# Side-chain swaps in a nanobody designed against a DUF1330 domain-containing protein

The target was a DUF1330 domain-containing protein.

Target sequence: MSKGYWVVAYRSISDPAKSAAYVKLAVPVVEKAKGRFLTLGGQVVAHEAGVAERTVVIEFDSFELAVATHDSEDYQKALTVLGDGADRDFRIVEGAD

Starting nanobody, numbered sequentially rather than by an antibody scheme: EVQLVESGGGVVQPGRSLRLSCAASGFITFILISSWVRQAPGKGLEWIGDIFGPADISYNPSLKSLVTISRDDSTNTLYLQMNSLRAEDTAIYYCAKLVFGDSEVKELWGKGTLVTVSS

Predicted starting complex, target first:
């Protein structure tokens, strides 16, 4: 069964207070879904069109679970709190295994 | 029960620099965000900046040229370096941490350290 991944590459954070409030709501949702942070606030090196900003990678037990976690009511509430406080390239992708 | 303790405050002359420290009284296994916040007399809280995870630092744009946030991984101590201090920087400076444990996110705050910038 293939894993699922959130790949969240930030382009900018225009409202850090909203971003912090979002994290407070989002992390419990990810943890309840048994998501595993593969990256969290580490160094970023960018090439080509990449941006050397916050990049979060989260592994879920399946692609379907990764999608469902994003679509969950509690995660959507966290997104409302984030609002326009960050500009992100947010991708959910199926793992190779 | 873990508590945050700020230190390094005091009275300093305008134009000088000061480094504040924030240490935890015990072990914290998973820190999501560490932050510096200040409150000037008669004002609300002003966010200074934070570290997301181990190294991802963001600053209040209006303070970015005046402050530097860092940490010592070996002691897990958070620092705030402030340069070219002015009277308007007089405030109580707090550290705060957003931590994860026991299936919940908790917000820890220190008692604050007073910085007075005066001639």
């Amino acid at each position: 069964m293939s894993k699922g991944y959130w790949v969240v590459a930030y382009r900018s954070i225009s409202d850090p207070a909203k971003s912090a409030a979002y994290v407070k709501l989002a992390v419990p949702v990810v943890e309840k879904a048994k998501g595993r942070f593969l990256t969290l606030g580490g160094q970023v090196v960018a090439h080509e069109a990449g941006v050397a900003e916050r990049t979060v990678v989260i592994e879920f037990d399946s692609f379907e679970l990764a999608v469902a976690t994003h679509d969950s009511e509690d995660y959507q509430k966290a997104l409302t709190v984030l609002g326009d406080g960050a500009d992100r390239d947010f991708r959910i992708v199926e793992g190779a295994d | 029960e873990v508590q945050l303790v700020e230190s390094g405050g005091g009275v300093v002359q305008p134009g000088r620099s000061l480094r504040l420290s924030c240490a935890a009284s015990g072990f914290i296994t998973f820190i999501l965000i560490s932050s510096w916040v200040r409150q000037a007399p008669g004002k609300g809280l002003e966010w200074i900046g934070d570290i997301f995870g181990p190294a991802d630092i963001s600053y209040n744009p209006s303070l970015k040229s005046l402050v530097t946030i860092s940490r010592d991984d070996s002691t897990n101590t958070l620092y705030l370096q402030m340069n070219s201090l002015r009277a308007e920087d007089t405030a109580i400076y707090y550290c705060a941490k957003l931590v994860f444990g026991d299936s919940e996110v908790k917000e820890l705050w220190g008692k604050g350290t007073l910085v007075t910038v005066s001639s």

All structures were predicted, and every binding outcome was inferred from them rather than measured.

## 1. L32->I and A55->R

With L32->I in CDR1 and A55->R in CDR2, predicted binding came out stronger than for the starting design, the initial reference. Binder L32 had rested against target V27, whereas I32 also reached F37 and L40, a hydrophobic patch suited to a branched aliphatic side chain. Binder A55 had formed a backbone hydrogen bond with target G41, while R55 lay against G42 instead. Nearby contacts also shifted, with binder L98 gaining target V27 and binder V105 trading target K24 for E31. Neither swap could be credited alone, and both were carried forward in the new reference.

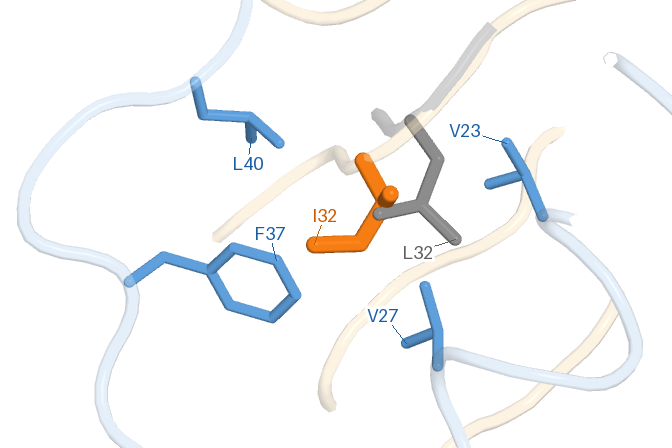
The L32->I swap, with the old side chain in gray, the new one in orange and target V23, V27, F37 and L40 in blue. Here and below, any dashes link polar atoms that lie close in one sampled model; only those that persist from model to model count as bonds in the text.

## 2. S103->G and E107->D

Once S103->G and E107->D were made in CDR3, the modelled interaction was about as strong as in the reference. Binder position 103 only grazed target E31 with either residue. The shorter D107 lost the packing that E107 had made against target K24 but kept the salt bridge, suggesting that charge mattered more than length here. The reference was unchanged.

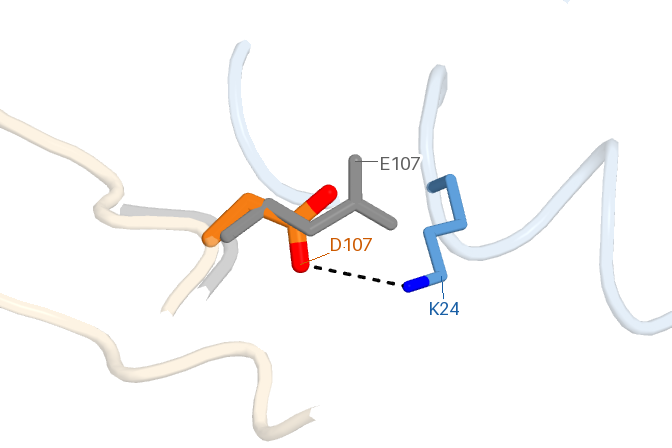
The E107->D swap beside target K24.

## 3. L98->Y and E107->Q

This mutant combined L98->Y and E107->Q, which were predicted to hurt binding. Binder L98 had lain against target K24 and V27. Y98 hydrogen-bonded to the K24 backbone and contacted K24 and P28, but left V27. The neutral Q107 lost the salt bridge to target K24 and found no lasting contact. Either loss could have outweighed the new hydrogen bond, and neither swap was kept.

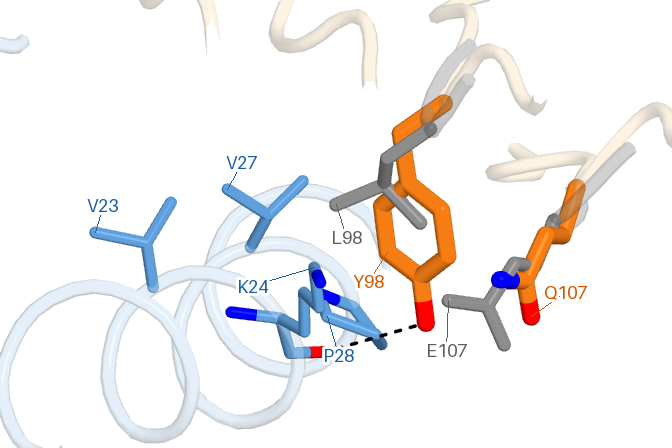
The L98->Y and E107->Q swaps with target V23, K24, V27 and P28.

## 4. F52->W and G53->Y

Relative to the reference, the mutant with F52->W and G53->Y was predicted to bind worse. Binder F52, in CDR2, had nestled among target V23, L40, G41, R54 and V56. The larger W52 lost G41 and V56, perhaps because an indole fitted this site less well. New hydrogen bonds, from the Y53 backbone to target G41 and from binder S58 to target R54, did not compensate. The reference was retained.

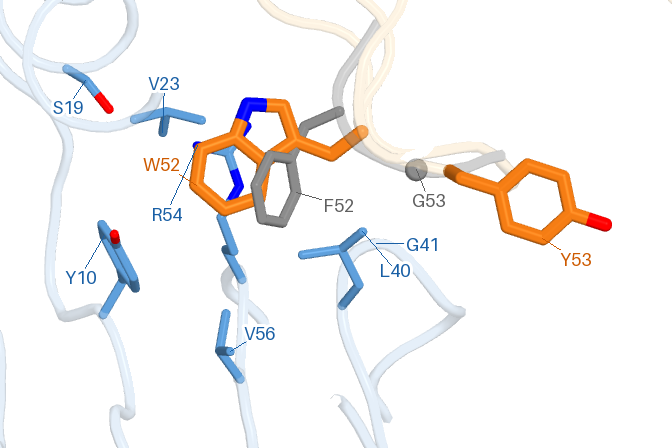
The F52->W and G53->Y swaps among target residues including V23, L40, G41, R54 and V56.

## 5. R55->A and S58->A

What R55->A and S58->A produced was weaker predicted binding. Restoring alanine at binder position 55 recovered the backbone hydrogen bond with target G41 but gave up the contact with G42. Binder S58 had only brushed target P16 and R54, and A58 brushed P16 alone. The result was consistent with a benefit from R55, although losing the serine hydroxyl could also have mattered. The mutant was set aside.

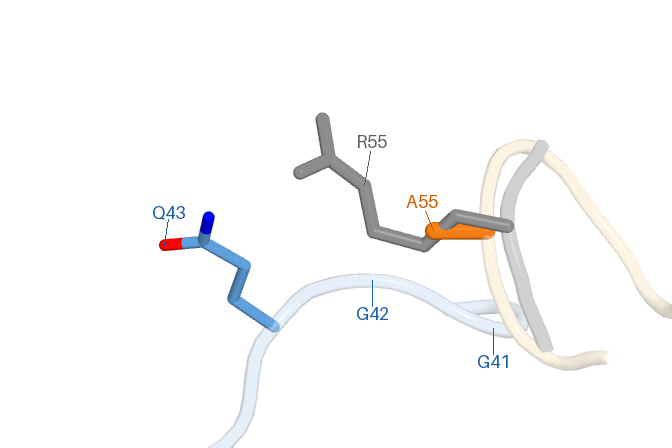
The R55->A swap alongside target G41, G42 and Q43.

## 6. G53->L and P54->V

With G53->L and P54->V, predicted binding came out far weaker than for the reference. Binder G53 had sat at the edge of target L40 and G41, with binder P54 resting against G41. The mutant could not be placed reliably on the target, so its contacts offered no explanation. Glycine and proline both have unusual backbone preferences, and replacing them may have reshaped CDR2. Both swaps were dropped.

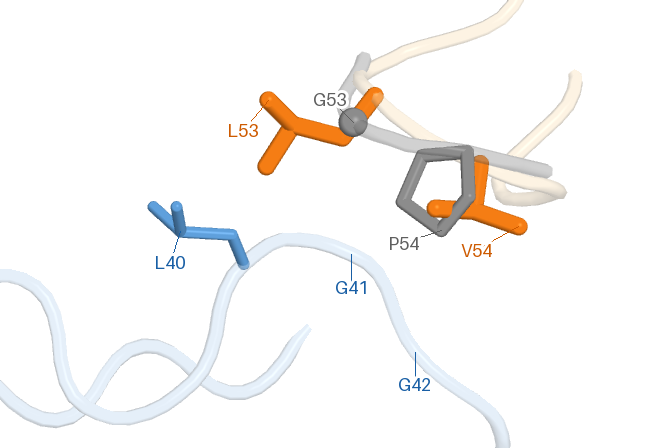
The G53->L and P54->V swaps with target L40, G41 and G42.

## 7. F30->V and F52->Q

Once F30->V and F52->Q were made, the modelled interaction was severely undermined. Binder F30 had covered target F37 and L40, whereas V30 met only G41. Q52 gave up the nonpolar contacts of F52, lying against target A20 and hydrogen-bonding to target R54 and the P16 backbone. The whole binder shifted, and its I32 lost target V27. Removing both rings plausibly cost the hydrophobic anchoring that held the pose, and the reference stood.

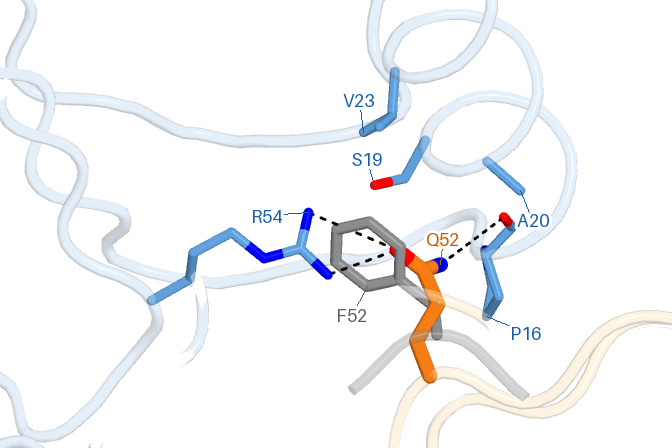
The F52->Q swap, with the old binder laid onto the new pose, near target P16, S19, A20, V23 and R54.

## 8. I31->T and S103->T

Relative to the reference, the mutant with I31->T and S103->T was expected to bind about the same. Before and after the swaps, binder position 31 made only glancing contact with target L40, as did position 103 with target E31. Both seemed too peripheral for these changes to matter, and neither swap was adopted.

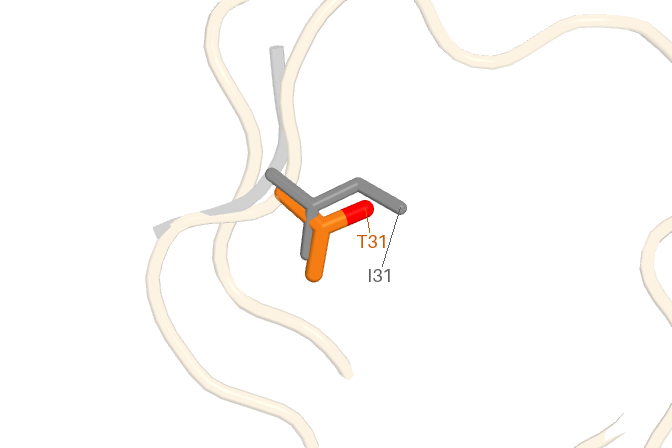
The I31->T swap, with no target residue close enough to be drawn.

## 9. D56->Y and E104->S

Here the swaps were D56->Y and E104->S, and they were predicted to hurt binding greatly. Binder D56 had contacted target G41 and formed a salt bridge with target R54. Y56 still touched that arginine, reached target I13 and hydrogen-bonded to target E53, but it could not supply a negative charge. Binder position 104 stayed at the fringe of target E31. The lost salt bridge was a plausible cause, though not an isolated one, and the mutant was discarded.

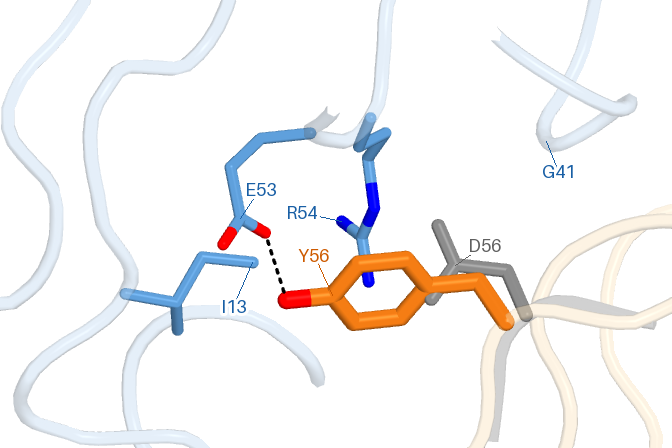
The D56->Y swap with target I13, G41, E53 and R54.

## 10. L98->T and S103->G

Together, L98->T and S103->G produced much weaker predicted binding. Whereas binder L98 had spanned target K24 and V27, the smaller, more polar T98 scarcely reached K24. G103 had no persistent target contact. Because S103->G had been tolerated in mutant 2, albeit with a different partner, lost nonpolar packing at position 98 was the likelier explanation. The reference was kept.

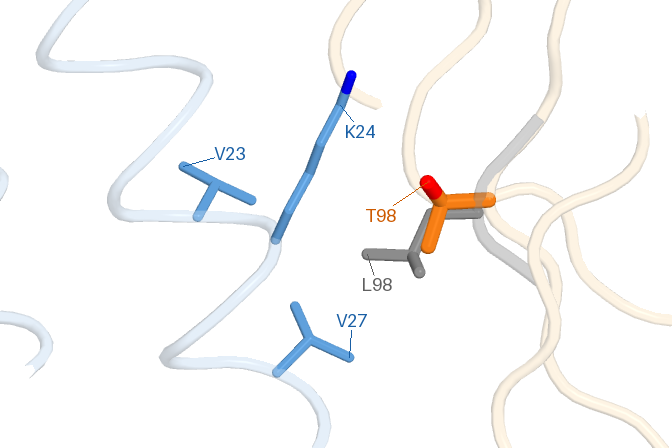
The L98->T swap facing target V23, K24 and V27.

## 11. G53->K and L98->I

With G53->K and L98->I, computed binding came out far weaker than for the reference. Binder G53 had skirted target L40 and G41, and L98 had contacted target K24 and V27, but the mutant gave no dependable pose for comparison. A long, charged residue in CDR2 or a beta-branched one in CDR3 might have been responsible. Neither was carried forward.

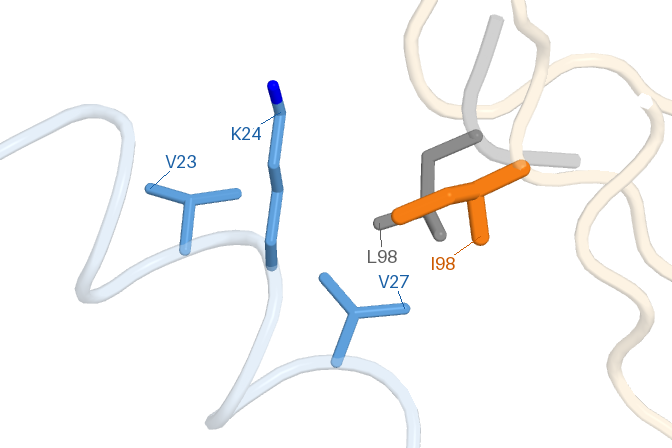
The L98->I swap near target V23, K24 and V27.

## 12. I32->F

Once I32->F was made, the modelled interaction was strengthened. Binder I32 had contacted target V27, F37 and L40, while F32 kept V27 and F37 and exchanged L40 for E31. As the only swap, it accounted for the gain, possibly because a broad ring better bridged the target helix and the aromatic F37 in the neighbouring loop. This mutant became the reference.

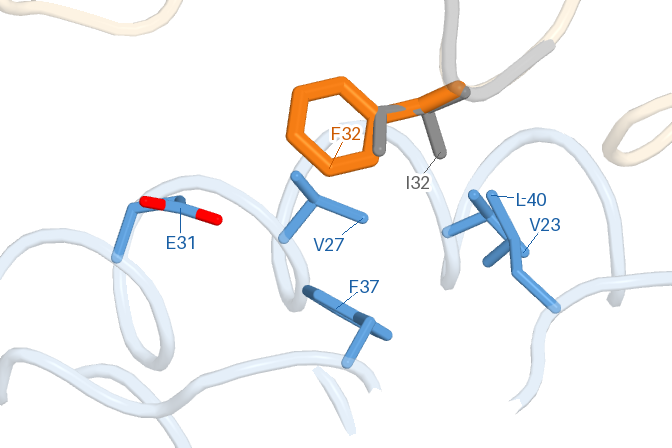
The I32->F swap among target V23, V27, E31, F37 and L40.

## 13. F32->L

This mutant carried F32->L alone, which was predicted to hurt binding severely. Leucine, the starting residue at this binder position, held on to target F37 but lost the ring's contacts with V27 and E31. Hydrophobicity alone therefore seemed insufficient, and the side chain apparently needed a shape that reached both helix and loop. F32 stayed in the reference.

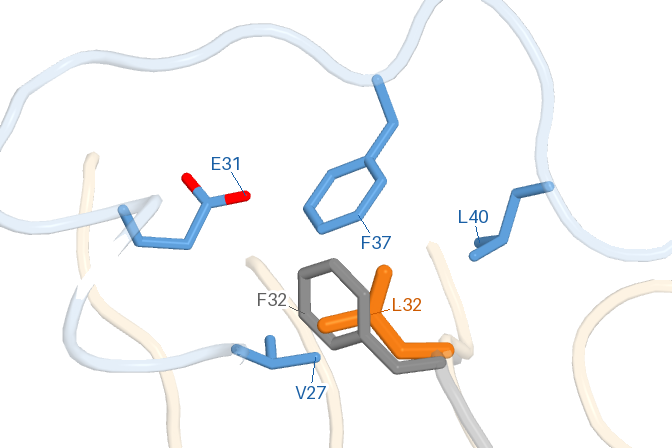
The F32->L swap with target V27, E31, F37 and L40.

## 14. F32->Y and P54->R

Relative to the reference, the mutant with F32->Y and P54->R was predicted to bind better. Binder Y32 preserved the ring's contacts with target V27, E31 and F37, added L40, and hydrogen-bonded to E31, a natural partner for a phenolic hydroxyl. Where binder P54 had leaned on target G41, binder R54 formed a backbone hydrogen bond with target L40. Binder R55 and D56 also gained backbone hydrogen bonds with target G41, and binder I33 gained contact with target A20. The improvement could have come from the hydroxyl, the closer backbone pairing or both. The mutant became the reference.

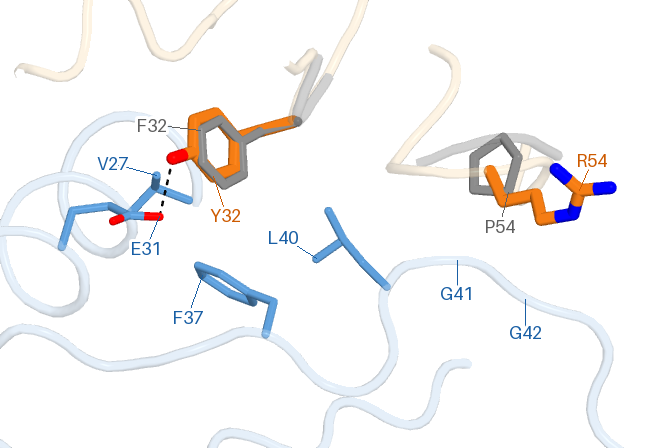
The F32->Y and P54->R swaps with target V27, E31, F37, L40, G41 and G42.

## 15. I33->W and L98->Y

What I33->W and L98->Y produced was weaker predicted binding. Binder I33 had touched target A20 and V23, but W33 kept only V23, and the binder's framework residue W47 lost target A17 and A20. Y98 retained the leucine's contact with target V27 and added packing and a backbone hydrogen bond at K24. The extra bulk may have disturbed the fit along the target helix. The reference was unchanged.

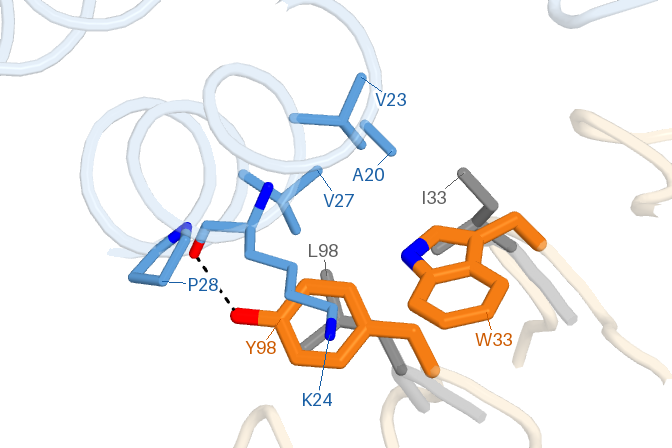
The I33->W and L98->Y swaps along target A20, V23, K24, V27 and P28.

## 16. F52->P and S58->N

With F52->P and S58->N, predicted binding came out far weaker than for the reference. Binder F52 had been surrounded by target V23, L40, G41, R54 and V56, while S58 had only skimmed target P16 and R54. No trustworthy pose emerged, leaving the new contacts unknown. Proline removed the aromatic ring and may also have strained the CDR2 backbone. Neither swap was retained.

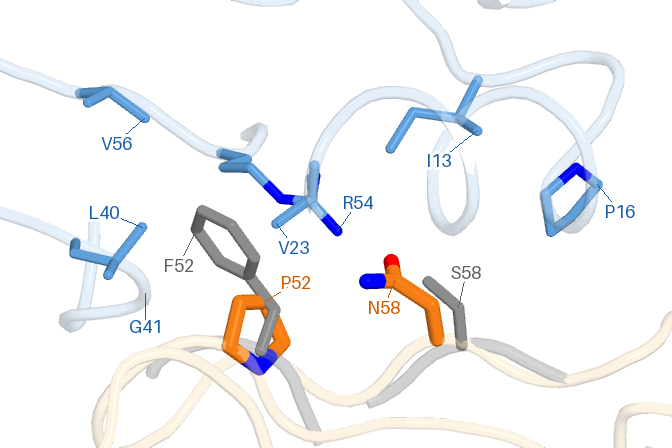
The F52->P and S58->N swaps with target residues including P16, V23, L40, R54 and V56.

## 17. F52->Q and R54->I

Once F52->Q and R54->I were made in the binder, the modelled interaction was undermined. Q52 stayed against target L40 and R54 and hydrogen-bonded to the latter, but lost V23, G41 and V56. Binder I54 kept the backbone hydrogen bond with target L40, showing that this bond did not require arginine, and also touched G42. Binder S58 gained a hydrogen bond to target R54, while I33 lost target A20. The added polar contacts apparently could not replace the lost packing, and the mutant was set aside.

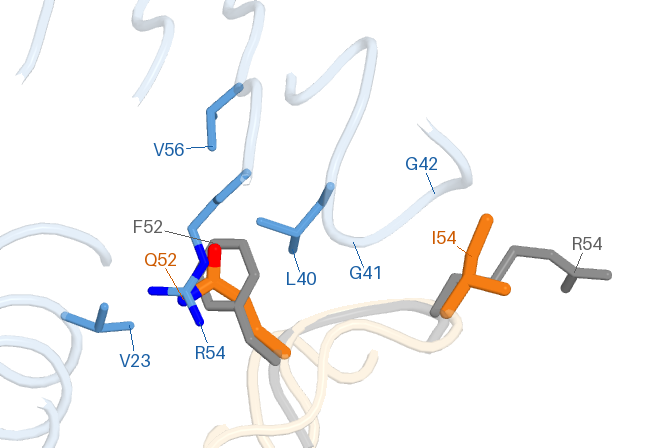
The binder swaps F52->Q and R54->I with target V23, L40, G41, G42, R54 and V56.

## 18. I33->Y and V105->W

This mutant paired I33->Y with V105->W, and the pair was predicted to hurt binding greatly. Binder Y33 kept the isoleucine's contacts with target A20 and V23 and added K24. Binder V105 had fitted against target V27, P28 and E31, whereas W105 touched only P28. Either large ring could have been hard to accommodate against the helix, and the reference was retained.

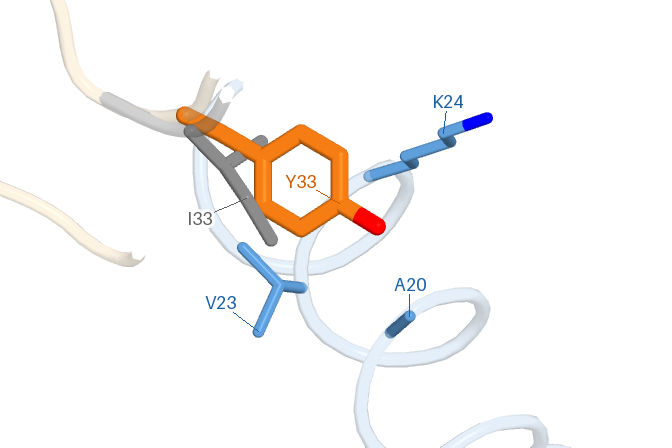
The I33->Y swap beside target A20, V23 and K24.

## The resulting design

Mutant 14 was the best design overall. It differed from the start by L32->Y, P54->R and A55->R, was predicted to bind far better, and had a confidently modelled interface.

Final sequence: EVQLVESGGGVVQPGRSLRLSCAASGFITFIYISSWVRQAPGKGLEWIGDIFGRRDISYNPSLKSLVTISRDDSTNTLYLQMNSLRAEDTAIYYCAKLVFGDSEVKELWGKGTLVTVSS

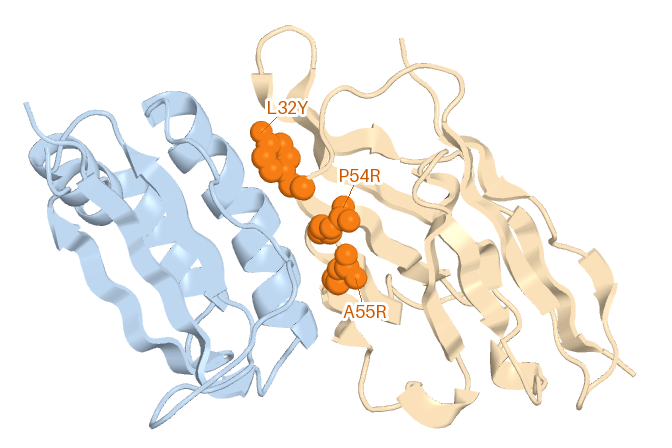
The whole final complex, with the target in pale blue, the binder in pale orange and the side chains that differ from the start as orange spheres.

## What the predictions favored

The predictions favored a binder that covered the nonpolar surface between the target's V23 and V27 helix and its F37 to G41 loop. An aromatic residue at binder position 32 had the clearest support, and tyrosine there also offered a hydrogen bond to target E31. Phenylalanine was preferred at binder position 52, with F30 against target L40 and the backbone of binder residues 54 to 56 paired with target L40 and G41. Along the helix, the favored side chains were the aliphatic I33, L98 and V105 of the binder, supported by W47. Acidic residues at binder positions 56 and 107 matched target R54 and K24, respectively, while positions 31 and 103 tolerated the small residues tried.

The predictions argued against leucine at binder position 32, replacing F52 or G53, removing either salt bridge, shrinking L98, and placing large rings at 33, 98 or 105. Apart from position 32, these cautions rested on paired swaps and were less certain for any single residue. Extra hydrogen bonds repeatedly failed to rescue mutants that had lost nonpolar packing or a charge pair.